# Supplementary Note: Antibody Recognition of an Exposed Strand and a Charged Helix on a GGDEF Domain-Containing Protein

The target, a GGDEF domain-containing protein from Burkholderiaceae, poses a mixed chemical problem. Its site joins a β-strand rich in leucine to a helix carrying both acidic and basic side chains. A binder must cover greasy surface, satisfy the strand's backbone and match charges of both signs. No laboratory measurements were used: structures and outcomes alike are computational predictions.

Target sequence: MATKLARKRDLACVRIGFEEYLLDADKAMQAIKLFRESVRCRRHFAGSHKCQYVVGEKPELELMLVDAEQVLMPRDLPAIGSDVD

Starting antibody Fv, VH and VL: VH: EVQLVESGGGVVQPGRSLRLSCAASGFTLSQYAIHWVRQAPGKGLEWVAVIENIEGKTYYADSVKGRFTISRDNSKSTLYLQMNNLRAEDTAVYYCARLYGLDLPNLRIGTSGSDYWGQGTLVTVSS VL: QSVLTQPPSVSAAPGQKVTISCSGSSSDIEKAYISWYQQLPGTAPKLLIYDNSKRASGIPDRFSGSKSGTSATLGITGLQTGDEADYYCGTWLVSSNTMVFGGGTKLTVL

A model of the two together, with the target as the first chain:
Amino acid sequence: MATKLARKRDLACVRIGFEEYLLDADKAMQAIKLFRESVRCRRHFAGSHKCQYVVGEKPELELMLVDAEQVLMPRDLPAIGSDVD
Amino acid sequence: EVQLVESGGGVVQPGRSLRLSCAASGFTLSQYAIHWVRQAPGKGLEWVAVIENIEGKTYYADSVKGRFTISRDNSKSTLYLQMNNLRAEDTAVYYCARLYGLDLPNLRIGTSGSDYWGQGTLVTVSS
Amino acid sequence: QSVLTQPPSVSAAPGQKVTISCSGSSSDIEKAYISWYQQLPGTAPKLLIYDNSKRASGIPDRFSGSKSGTSATLGITGLQTGDEADYYCGTWLVSSNTMVFGGGTKLTVL
Repeated sequence: MATKLARKRDLACVRIGFEEYLLDADKAMQAIKLFRESVRCRRHFAGSHKCQYVVGEKPELELMLVDAEQVLMPRDLPAIGSDVD
Repeated sequence: EVQLVESGGGVVQPGRSLRLSCAASGFTLSQYAIHWVRQAPGKGLEWVAVIENIEGKTYYADSVKGRFTISRDNSKSTLYLQMNNLRAEDTAVYYCARLYGLDLPNLRIGTSGSDYWGQGTLVTVSS
Repeated sequence: QSVLTQPPSVSAAPGQKVTISCSGSSSDIEKAYISWYQQLPGTAPKLLIYDNSKRASGIPDRFSGSKSGTSATLGITGLQTGDEADYYCGTWLVSSNTMVFGGGTKLTVL
């Protein structure tokens, strides 16, 4: 069963750190290009109302180009007892 | 169906130039890293070059740097290898290939664990 | 010096198991994701294993891959005469932005 996302659009799964996002492949590549220019950071509250940003390492990134057959809509999951991440 | 078809091979004299083409179909060429890999007669595989899909950057084996140029024309769905100043050592079957993945600094690029290779085109460099 | 070293040949009888090794420099291979390719006579290579141990699409489970330290291994069980081919390991080297292949191993099924 084809999904509505399978209007012959090319899709990709982007991972930024530990979170994964499915989107148009061309948009995914643009996002990856931008995040490759970034660094991880954490906020450091220095007491007053000022926030500082401590520079970390470059983010871990992944781009997985996907086939339409790999995309499953929630309504297409098995009805009984199944949970899919 | 994904297909890659190489063309442009032939016999050329040392010092001359040759341009190989790789016609791609069944996928959007600009979305994938595409490689050239060669194999001299009776020898193993030697990687030649790649054009990657994020920024269109190109990388080359040391044996061909400064002599070969990989490029693509996305409107024609065609990959090219311009080979200048050819040497006898460049004699090989040249394959274009869409490989399962590519690692860049801080980035892994992958697919569903599939690769696709053309049939190859023979380049012979001899006097 | 080859970055990836393979034995030039291996052989075994139909139905048996064979392994093919792929060894490289400690820092490059220890962190590398090794792939394995089969090249049948007169054909282009075909991916068997990627990411050290994952089978490519359509590859039967009698093909397996593993990696320990700087050494990677392709395993083939239930050998068939159709497995007679050249086998290559390969990897992308992020430090140089190049791909390298091992020298290849010719498998003969006797």

Residues are numbered sequentially along each chain. In the starting model, VH supplied all the listed contacts. Its CDR-H3 ran along target strand residues Leu61 to Leu65, with backbone hydrogen bonds from Asn106, Arg108 and Gly110. Leu107 packed on target Ile32, Arg36, Leu61 and Glu62, while CDR-H1 and CDR-H2 lay over the helix around target Met29. Each mutant below was compared with the best design so far.

## 1. VH Asn53→Asp and Pro105→Gly

This double mutant was predicted to be strongly harmful, and the starting design was retained. Asn53, in CDR-H2, had packed on target Met29; Pro105, in CDR-H3, had made a backbone hydrogen bond to target Arg36. The mutant could not be placed reliably, so its new contacts are unknown. Possibly a charge beside Met29 and a more flexible loop both cost something, but the two effects cannot be separated.

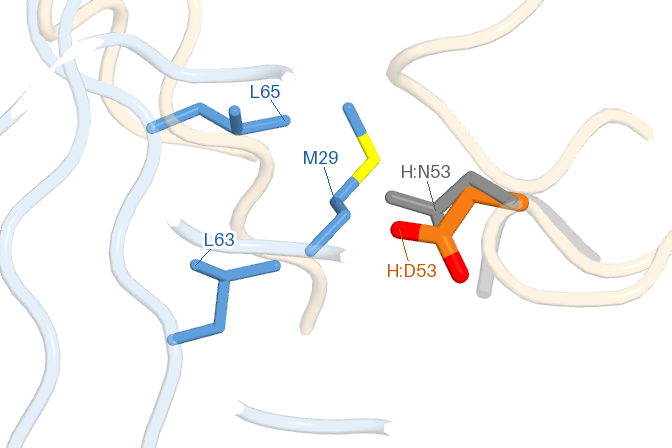
Close-up of VH Asn53→Asp, laid onto the earlier design's pose, with the old side chain gray, the new one orange and target Met29, Leu63 and Leu65 blue. Here and below, any dashes link polar atoms that lie close in one sampled model; the text follows the consensus of the predictions, so the two can differ.

## 2. VH Gly110→Asp, Thr111→Ser and Ser112→Ala

Together these CDR-H3 substitutions were predicted to impair binding severely, and none was kept. Gly110 had paired through its backbone with target Leu63 and Leu65, Thr111 had only grazed Met64 and Leu65, and Ser112 had hydrogen-bonded to Asp67. No trustworthy arrangement emerged for the mutant. One likely problem is that Asp110 brought negative charge to a stretch already containing target Glu62 and Asp67, though the blame may be shared.

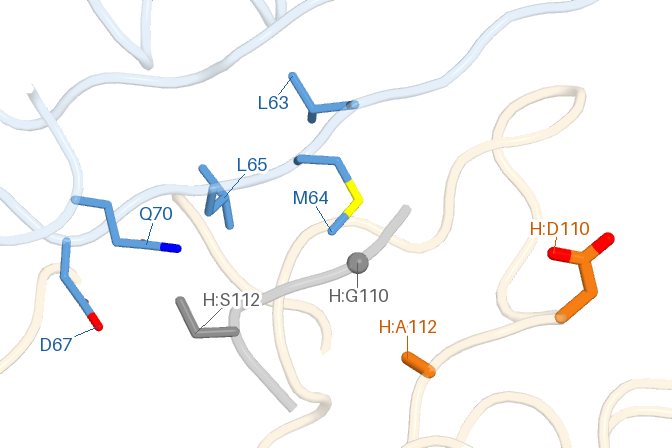
Close-up of VH Gly110→Asp and Ser112→Ala, laid onto the earlier design's pose, with target Leu63, Met64, Leu65, Asp67 and Gln70.

## 3. VH Tyr32→Trp and Leu107→Met

Predicted affinity was far lower with this pair, so the best design so far did not change. Tyr32, in CDR-H1, had packed on target Leu65, and Leu107 had filled the space between target Ile32, Arg36, Leu61 and Glu62. The mutant's interface was too uncertain to interpret. Both replacements are hydrophobic, so polarity offers no obvious explanation; the larger tryptophan may have fitted poorly, but methionine could equally be responsible.

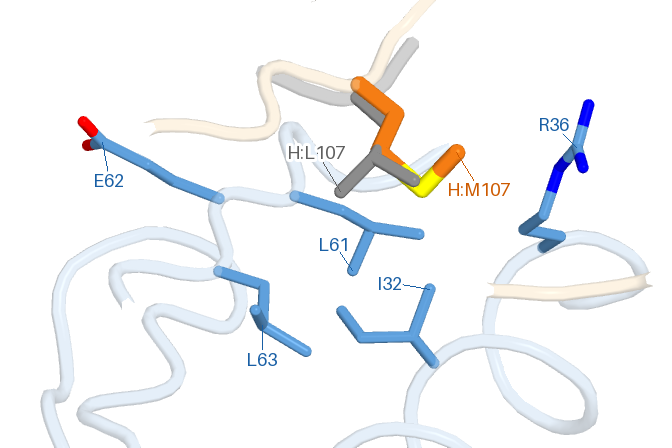
Close-up of VH Leu107→Met, with target Ile32, Arg36, Leu61, Glu62 and Leu63.

## 4. VH Leu104→Tyr and Asn106→Asp

The combination was predicted to be very harmful and was dropped. Leu104 had packed on target Arg36. Asn106 had packed on Lys58, used its side chain to hydrogen-bond to the backbone of Pro59, and paired backbone to backbone with Leu61. The model gave no dependable view of the replacements. An aspartate near Lys58 might have seemed favorable by charge, so the loss is not explained by the known contacts; either substitution could have caused it.

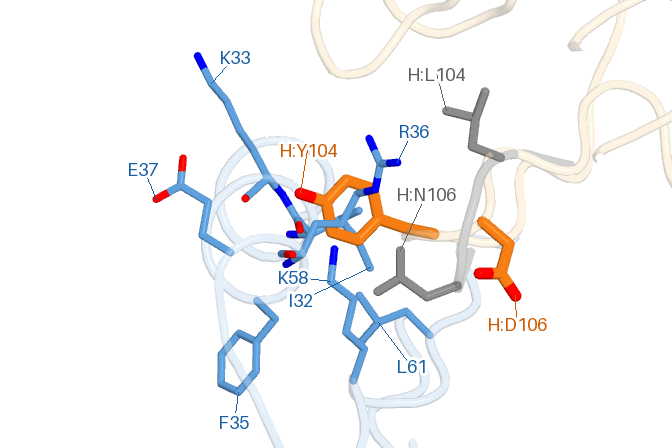
Close-up of VH Leu104→Tyr and Asn106→Asp, laid onto the earlier design's pose, with target Ile32, Lys33, Phe35, Arg36, Glu37, Lys58 and Leu61.

## 5. VH Pro105→Glu, Ser112→Gln and Ser114→Arg

This triple mutant was predicted to improve binding and became the best design so far. Glu105 kept the backbone hydrogen bond to target Arg36 that Pro105 had made, and added a salt bridge with Lys58. Gln112 exchanged serine's hydrogen bond to Asp67 for packing on Met64 and Gln70 and a hydrogen bond to Gln70. Position 114 showed no steady target contact before or after. Opposite charges at Glu105 and Lys58 probably helped, but the gain belongs to the three substitutions jointly.

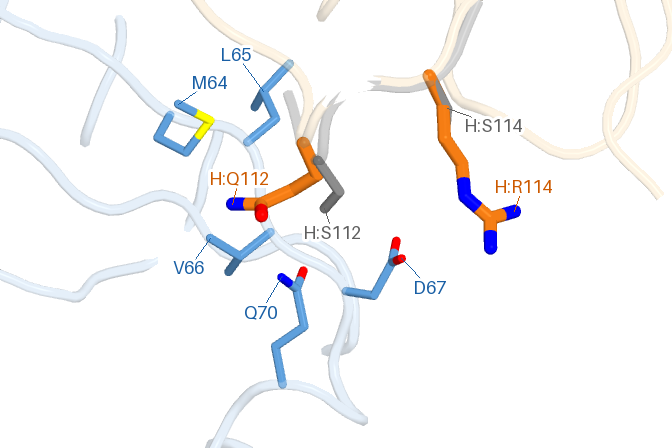
Close-up of VH Ser112→Gln and Ser114→Arg, with target Met64, Leu65, Val66, Asp67 and Gln70.

## 6. VH Glu55→Trp and Asn106→Trp

Introducing two tryptophans was predicted to be strongly harmful; the triple mutant above stayed in place. Glu55, in CDR-H2, had packed on target Lys33 and formed a salt bridge with Arg36. Asn106 had contacted Lys58, Pro59 and Leu61 as before. The new side chains had no reliably modelled position. Tryptophan is bulky and cannot replace glutamate's negative charge, a plausible reason for the loss, although the share of each position is unknown.

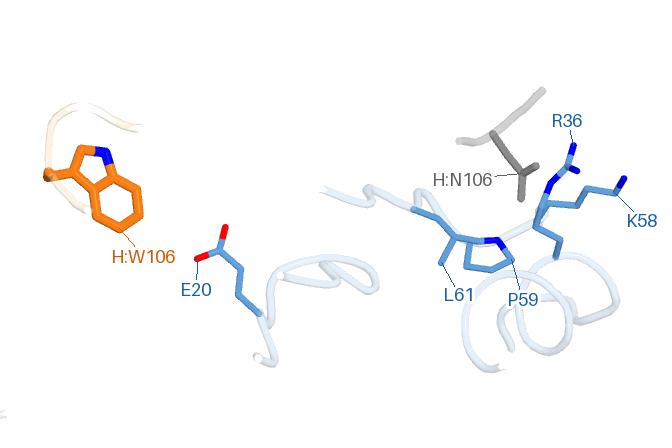
Close-up of VH Asn106→Trp, laid onto the earlier design's pose, with target Glu20, Arg36, Lys58, Pro59 and Leu61.

## 7. VH Arg108→Leu, Ile109→Val and Gly110→Asn

Predicted affinity fell sharply for this mutant, which was not carried forward. Arg108 and Gly110 had held the strand through backbone hydrogen bonds, to target Leu61 and Leu63 and to Leu63 and Leu65 respectively; Ile109 had made only slight contact with Leu63. Confidence in the mutant's placement was lost. Removing arginine's positive charge near target Glu62 may have contributed, but three simultaneous changes leave the cause open.

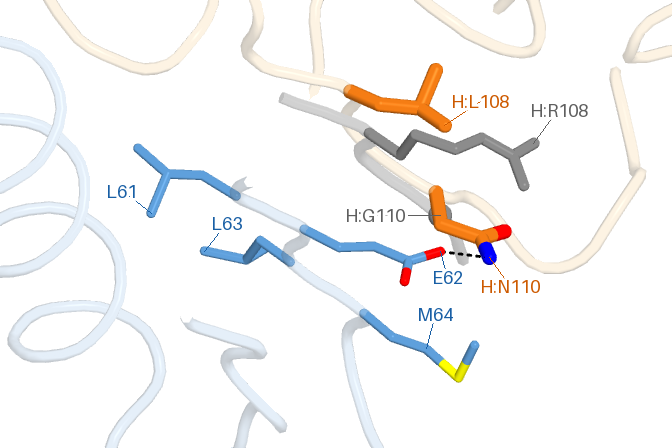
Close-up of VH Arg108→Leu and Gly110→Asn, with target Leu61, Glu62, Leu63 and Met64.

## 8. VH Ser30→Arg and Gly110→Ile

The pair was predicted to be helpful, and both substitutions entered the best design so far. Ser30, in CDR-H1, had merely brushed target Met29, whereas Arg30 formed a salt bridge with Asp26. Ile110 retained the backbone pairing with Leu63 and Leu65 and added packing on Met64. The existing Gln112 also gained packing and a hydrogen bond at Asp67. A matched charge and added hydrophobic surface both suit these surroundings, though their separate contributions were not tested.

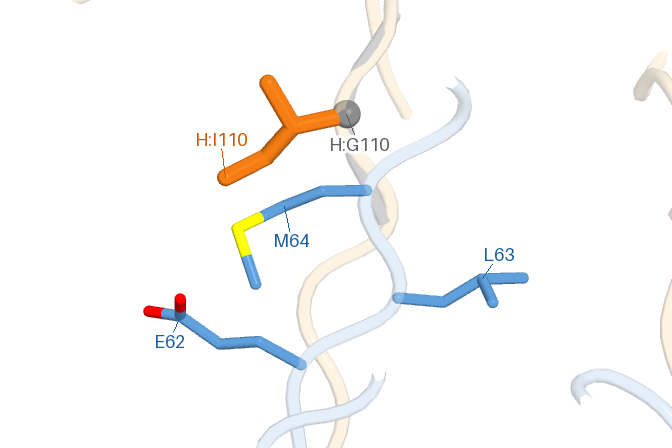
Close-up of VH Gly110→Ile, with target Glu62, Leu63 and Met64.

## 9. VH Thr28→Ser and Tyr32→Thr

These CDR-H1 substitutions were predicted to be harmful, though less drastically than many others, and were rejected. Thr28 had hydrogen-bonded to target Asp10; Ser28 kept only a marginal contact there. Tyr32 had packed on Leu65, which Thr32 scarcely reached. Elsewhere, Ile110 gained packing on Glu62 while Gln112 lost packing on Val66. The smaller Thr32 probably gave up useful aromatic surface, but the weakened Asp10 contact may matter as well.

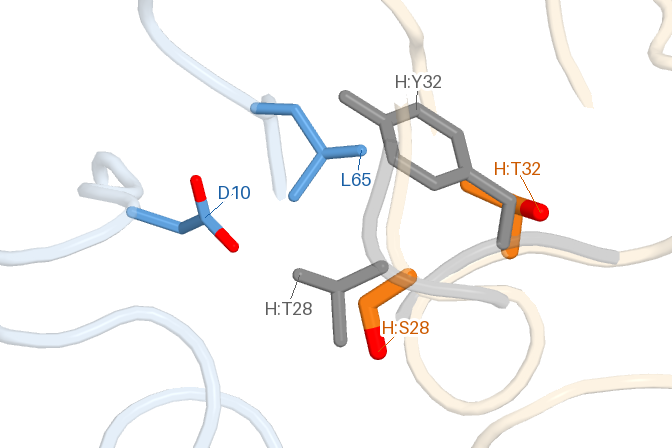
Close-up of VH Thr28→Ser and Tyr32→Thr, with target Asp10 and Leu65.

## 10. VH Ile109→Tyr

On its own, this substitution was predicted to impair binding severely, so isoleucine remained. Ile109, in the middle of CDR-H3, had packed on target Leu63. Tyrosine's contacts could not be established with confidence. Its greater size and its polar hydroxyl probably suited this leucine-facing position less well than isoleucine's compact hydrophobic side chain.

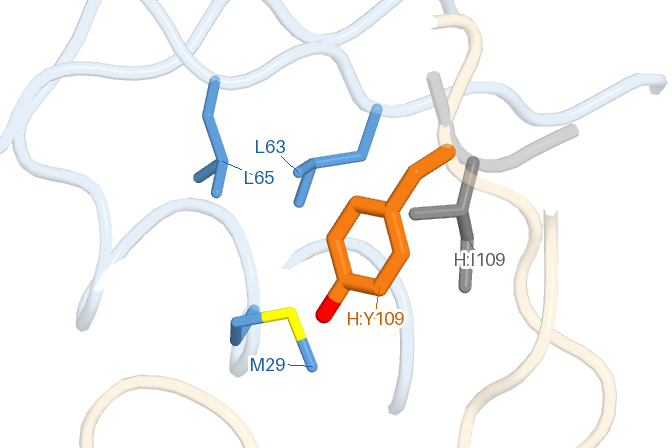
Close-up of VH Ile109→Tyr, with target Met29, Leu63 and Leu65.

## 11. VH Asn106→Gly and Ile110→Asp

This mutant was predicted to be far worse for binding, and the best design so far stood. Asn106 had hydrogen-bonded through its side chain to the backbone of target Pro59 and paired with Leu61. Ile110 had combined strand pairing with packing on Met64. The substituted loop had no well-defined predicted placement. Glycine has no side chain to reach Pro59, and aspartate is a poor hydrophobic partner for Met64; either deficit could account for the fall.

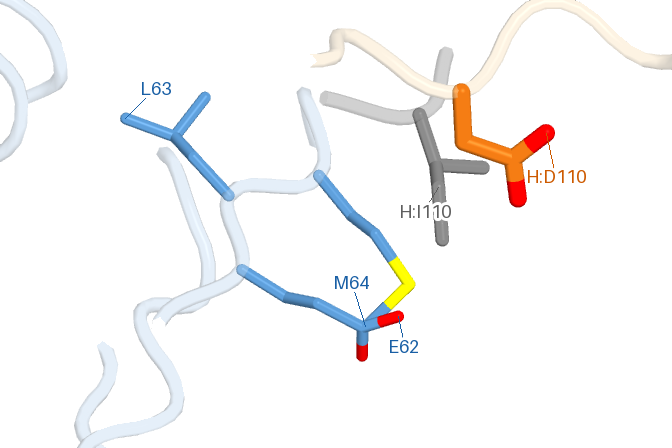
Close-up of VH Ile110→Asp, with target Glu62, Leu63 and Met64.

## 12. VH Leu104→Tyr and Arg108→Tyr

Two tyrosines in CDR-H3 were predicted to be very harmful, and neither was adopted. Leu104 had packed on target Arg36, and Arg108 had paired through its backbone with Leu61 and Leu63. How the tyrosines would sit remained unclear. Replacing Arg108 removed a positive charge close to target Glu62, which may be part of the reason, but Tyr104 was not tested separately.

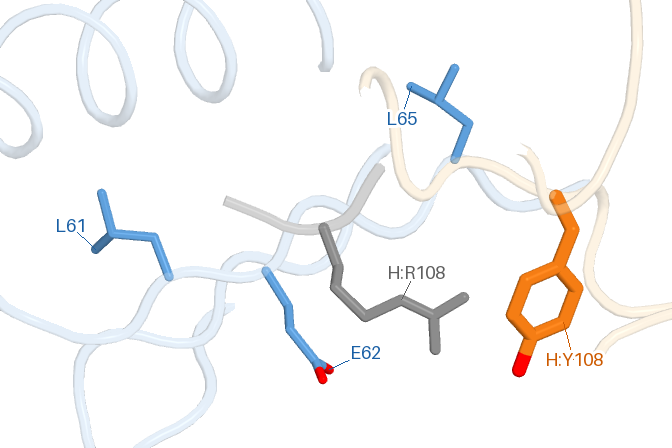
Close-up of VH Arg108→Tyr, laid onto the earlier design's pose, with target Leu61, Glu62 and Leu65.

## 13. VH Leu107→Trp

Predicted affinity was much lower after this single substitution, and leucine was kept. Leu107 had packed on target Ile32, Arg36, Leu61 and Glu62, where helix and strand meet. The model did not settle on a credible interface for tryptophan. The likeliest explanation is size: the bulky ring system may not fit the space that leucine occupies.

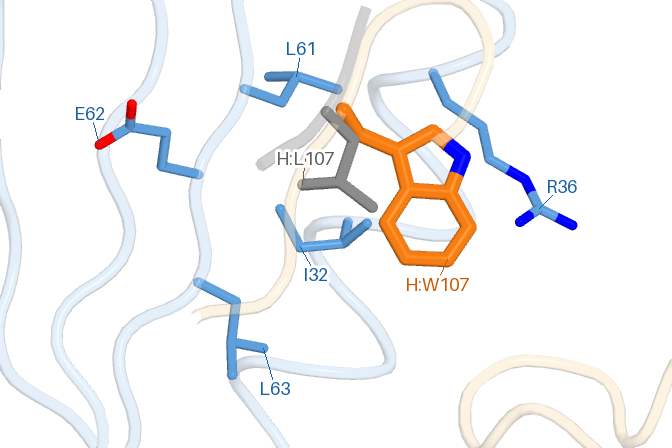
Close-up of VH Leu107→Trp, with target Ile32, Arg36, Leu61, Glu62 and Leu63.

## 14. VH Leu107→Phe

Phenylalanine, also tested alone, was predicted to be strongly harmful, leaving the best design so far unaltered. Here the contacts could be read: Phe107 kept all four of leucine's partners and added target Leu63, and Ile110 gained packing on Glu62. Around it, however, Leu104 lost its packing on Arg36, Glu105 its backbone hydrogen bond to Arg36, and Asn106 its hydrogen bond to the backbone of Pro59. The larger ring may have been accommodated at its neighbors' expense.

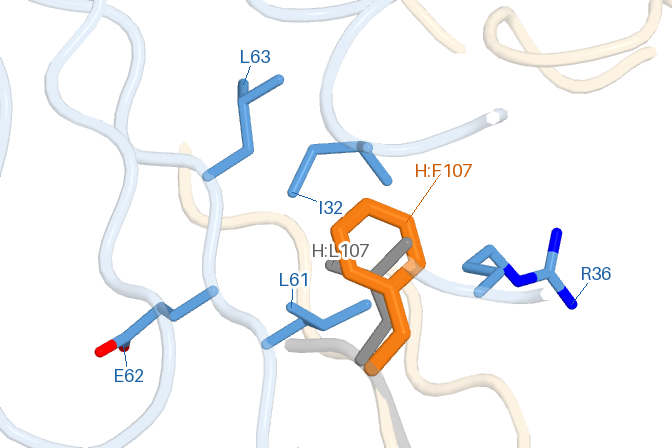
Close-up of VH Leu107→Phe, with target Ile32, Arg36, Leu61, Glu62 and Leu63.

## 15. VH Ile110→Arg

This single substitution was predicted to improve binding and was carried forward. Arg110 preserved everything isoleucine had provided: backbone pairing with target Leu63 and Leu65, and packing on Met64. Arg108 additionally packed on Glu62. Arginine's long side chain can cover a hydrophobic neighbor while placing positive charge in an area that includes acidic Glu62, which may explain the gain.

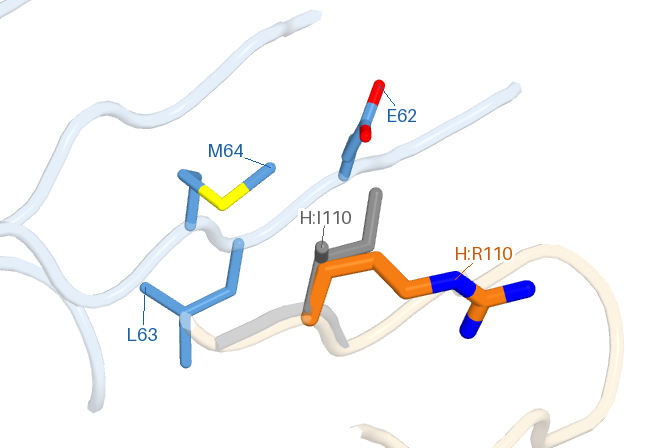
Close-up of VH Ile110→Arg, with target Glu62, Leu63 and Met64.

## 16. VH Arg108→Ser and Thr111→Tyr

The double mutant was predicted to be severely harmful and was discarded. Arg108 had paired with target Leu61 and Leu63 and packed on Glu62; Thr111 had made slight contact with Met64 and Leu65. In the mutant, neither position held a steady target contact, and the whole binder shifted. Glu105 lost its salt bridge with Lys58, and Asn106 its packing there. Serine is too short and uncharged to replace arginine beside Glu62, but Tyr111 may also have driven the shift.

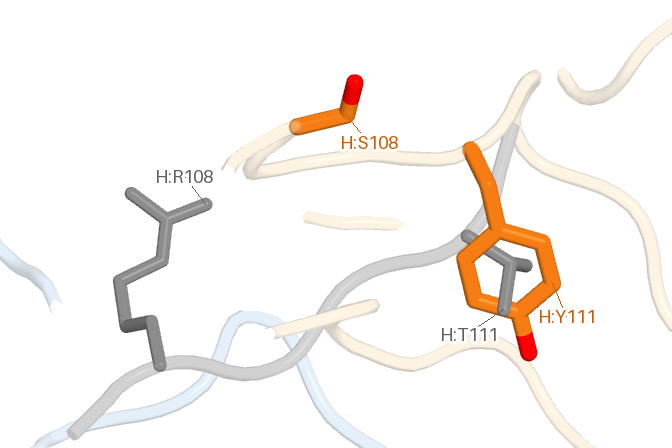
Close-up of VH Arg108→Ser and Thr111→Tyr, with the old binder laid onto the new pose and no target residue close enough to be drawn.

## The overall best design

The overall best design was the mutant that introduced Arg110. Relative to the start, it carried Arg30, Glu105, Arg110, Gln112 and Arg114, all in VH, and its predicted affinity was far higher. In its final model, Arg114 formed a salt bridge with target Asp67.

Final antibody Fv, VH and VL: VH: EVQLVESGGGVVQPGRSLRLSCAASGFTLRQYAIHWVRQAPGKGLEWVAVIENIEGKTYYADSVKGRFTISRDNSKSTLYLQMNNLRAEDTAVYYCARLYGLDLENLRIRTQGRDYWGQGTLVTVSS VL: QSVLTQPPSVSAAPGQKVTISCSGSSSDIEKAYISWYQQLPGTAPKLLIYDNSKRASGIPDRFSGSKSGTSATLGITGLQTGDEADYYCGTWLVSSNTMVFGGGTKLTVL

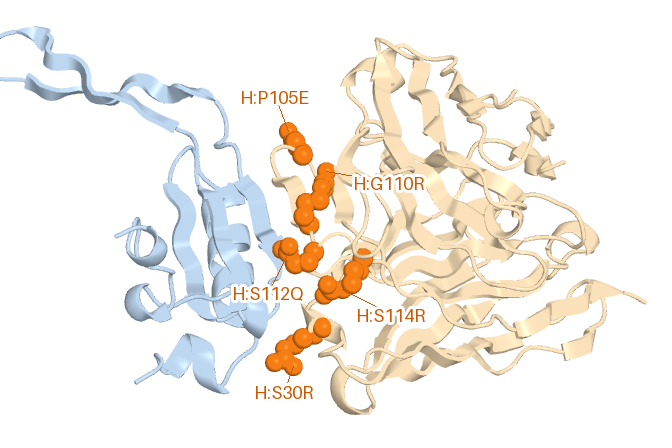
The whole final complex, with the target pale blue, the binder pale orange and the side chains that differ from the start shown as orange spheres.

## What this target wants from a binder

The predictions favored a CDR-H3 that pairs with the target strand through the backbones of residues 106, 108 and 110, with side chains chosen to suit each neighbor. Position 107 wanted leucine: phenylalanine and tryptophan each failed alone, and methionine failed alongside another change. Position 109 favored isoleucine over tyrosine, while valine was tested only in a losing group.

At position 110, arginine was preferred to isoleucine in a direct comparison. Aspartate and asparagine appeared only in losing combinations, so avoiding them is sensible but less certain. Arginine at 108 and asparagine at 106 are also best kept, since every mutant that replaced either one lost, though always with other changes present.

Charge matching was the other recurring theme. The predictions favored Arg30 facing target Asp26, Glu105 facing Lys58, and Glu55 near Lys33 and Arg36. Arg114 may help near Asp67, but it was never tested alone. In CDR-H1, Thr28 and Tyr32 are worth retaining for Asp10 and Leu65. Above all, the predictions advise against oversized aromatics in the tightly packed center of CDR-H3 and, more tentatively, against negative charge near Glu62.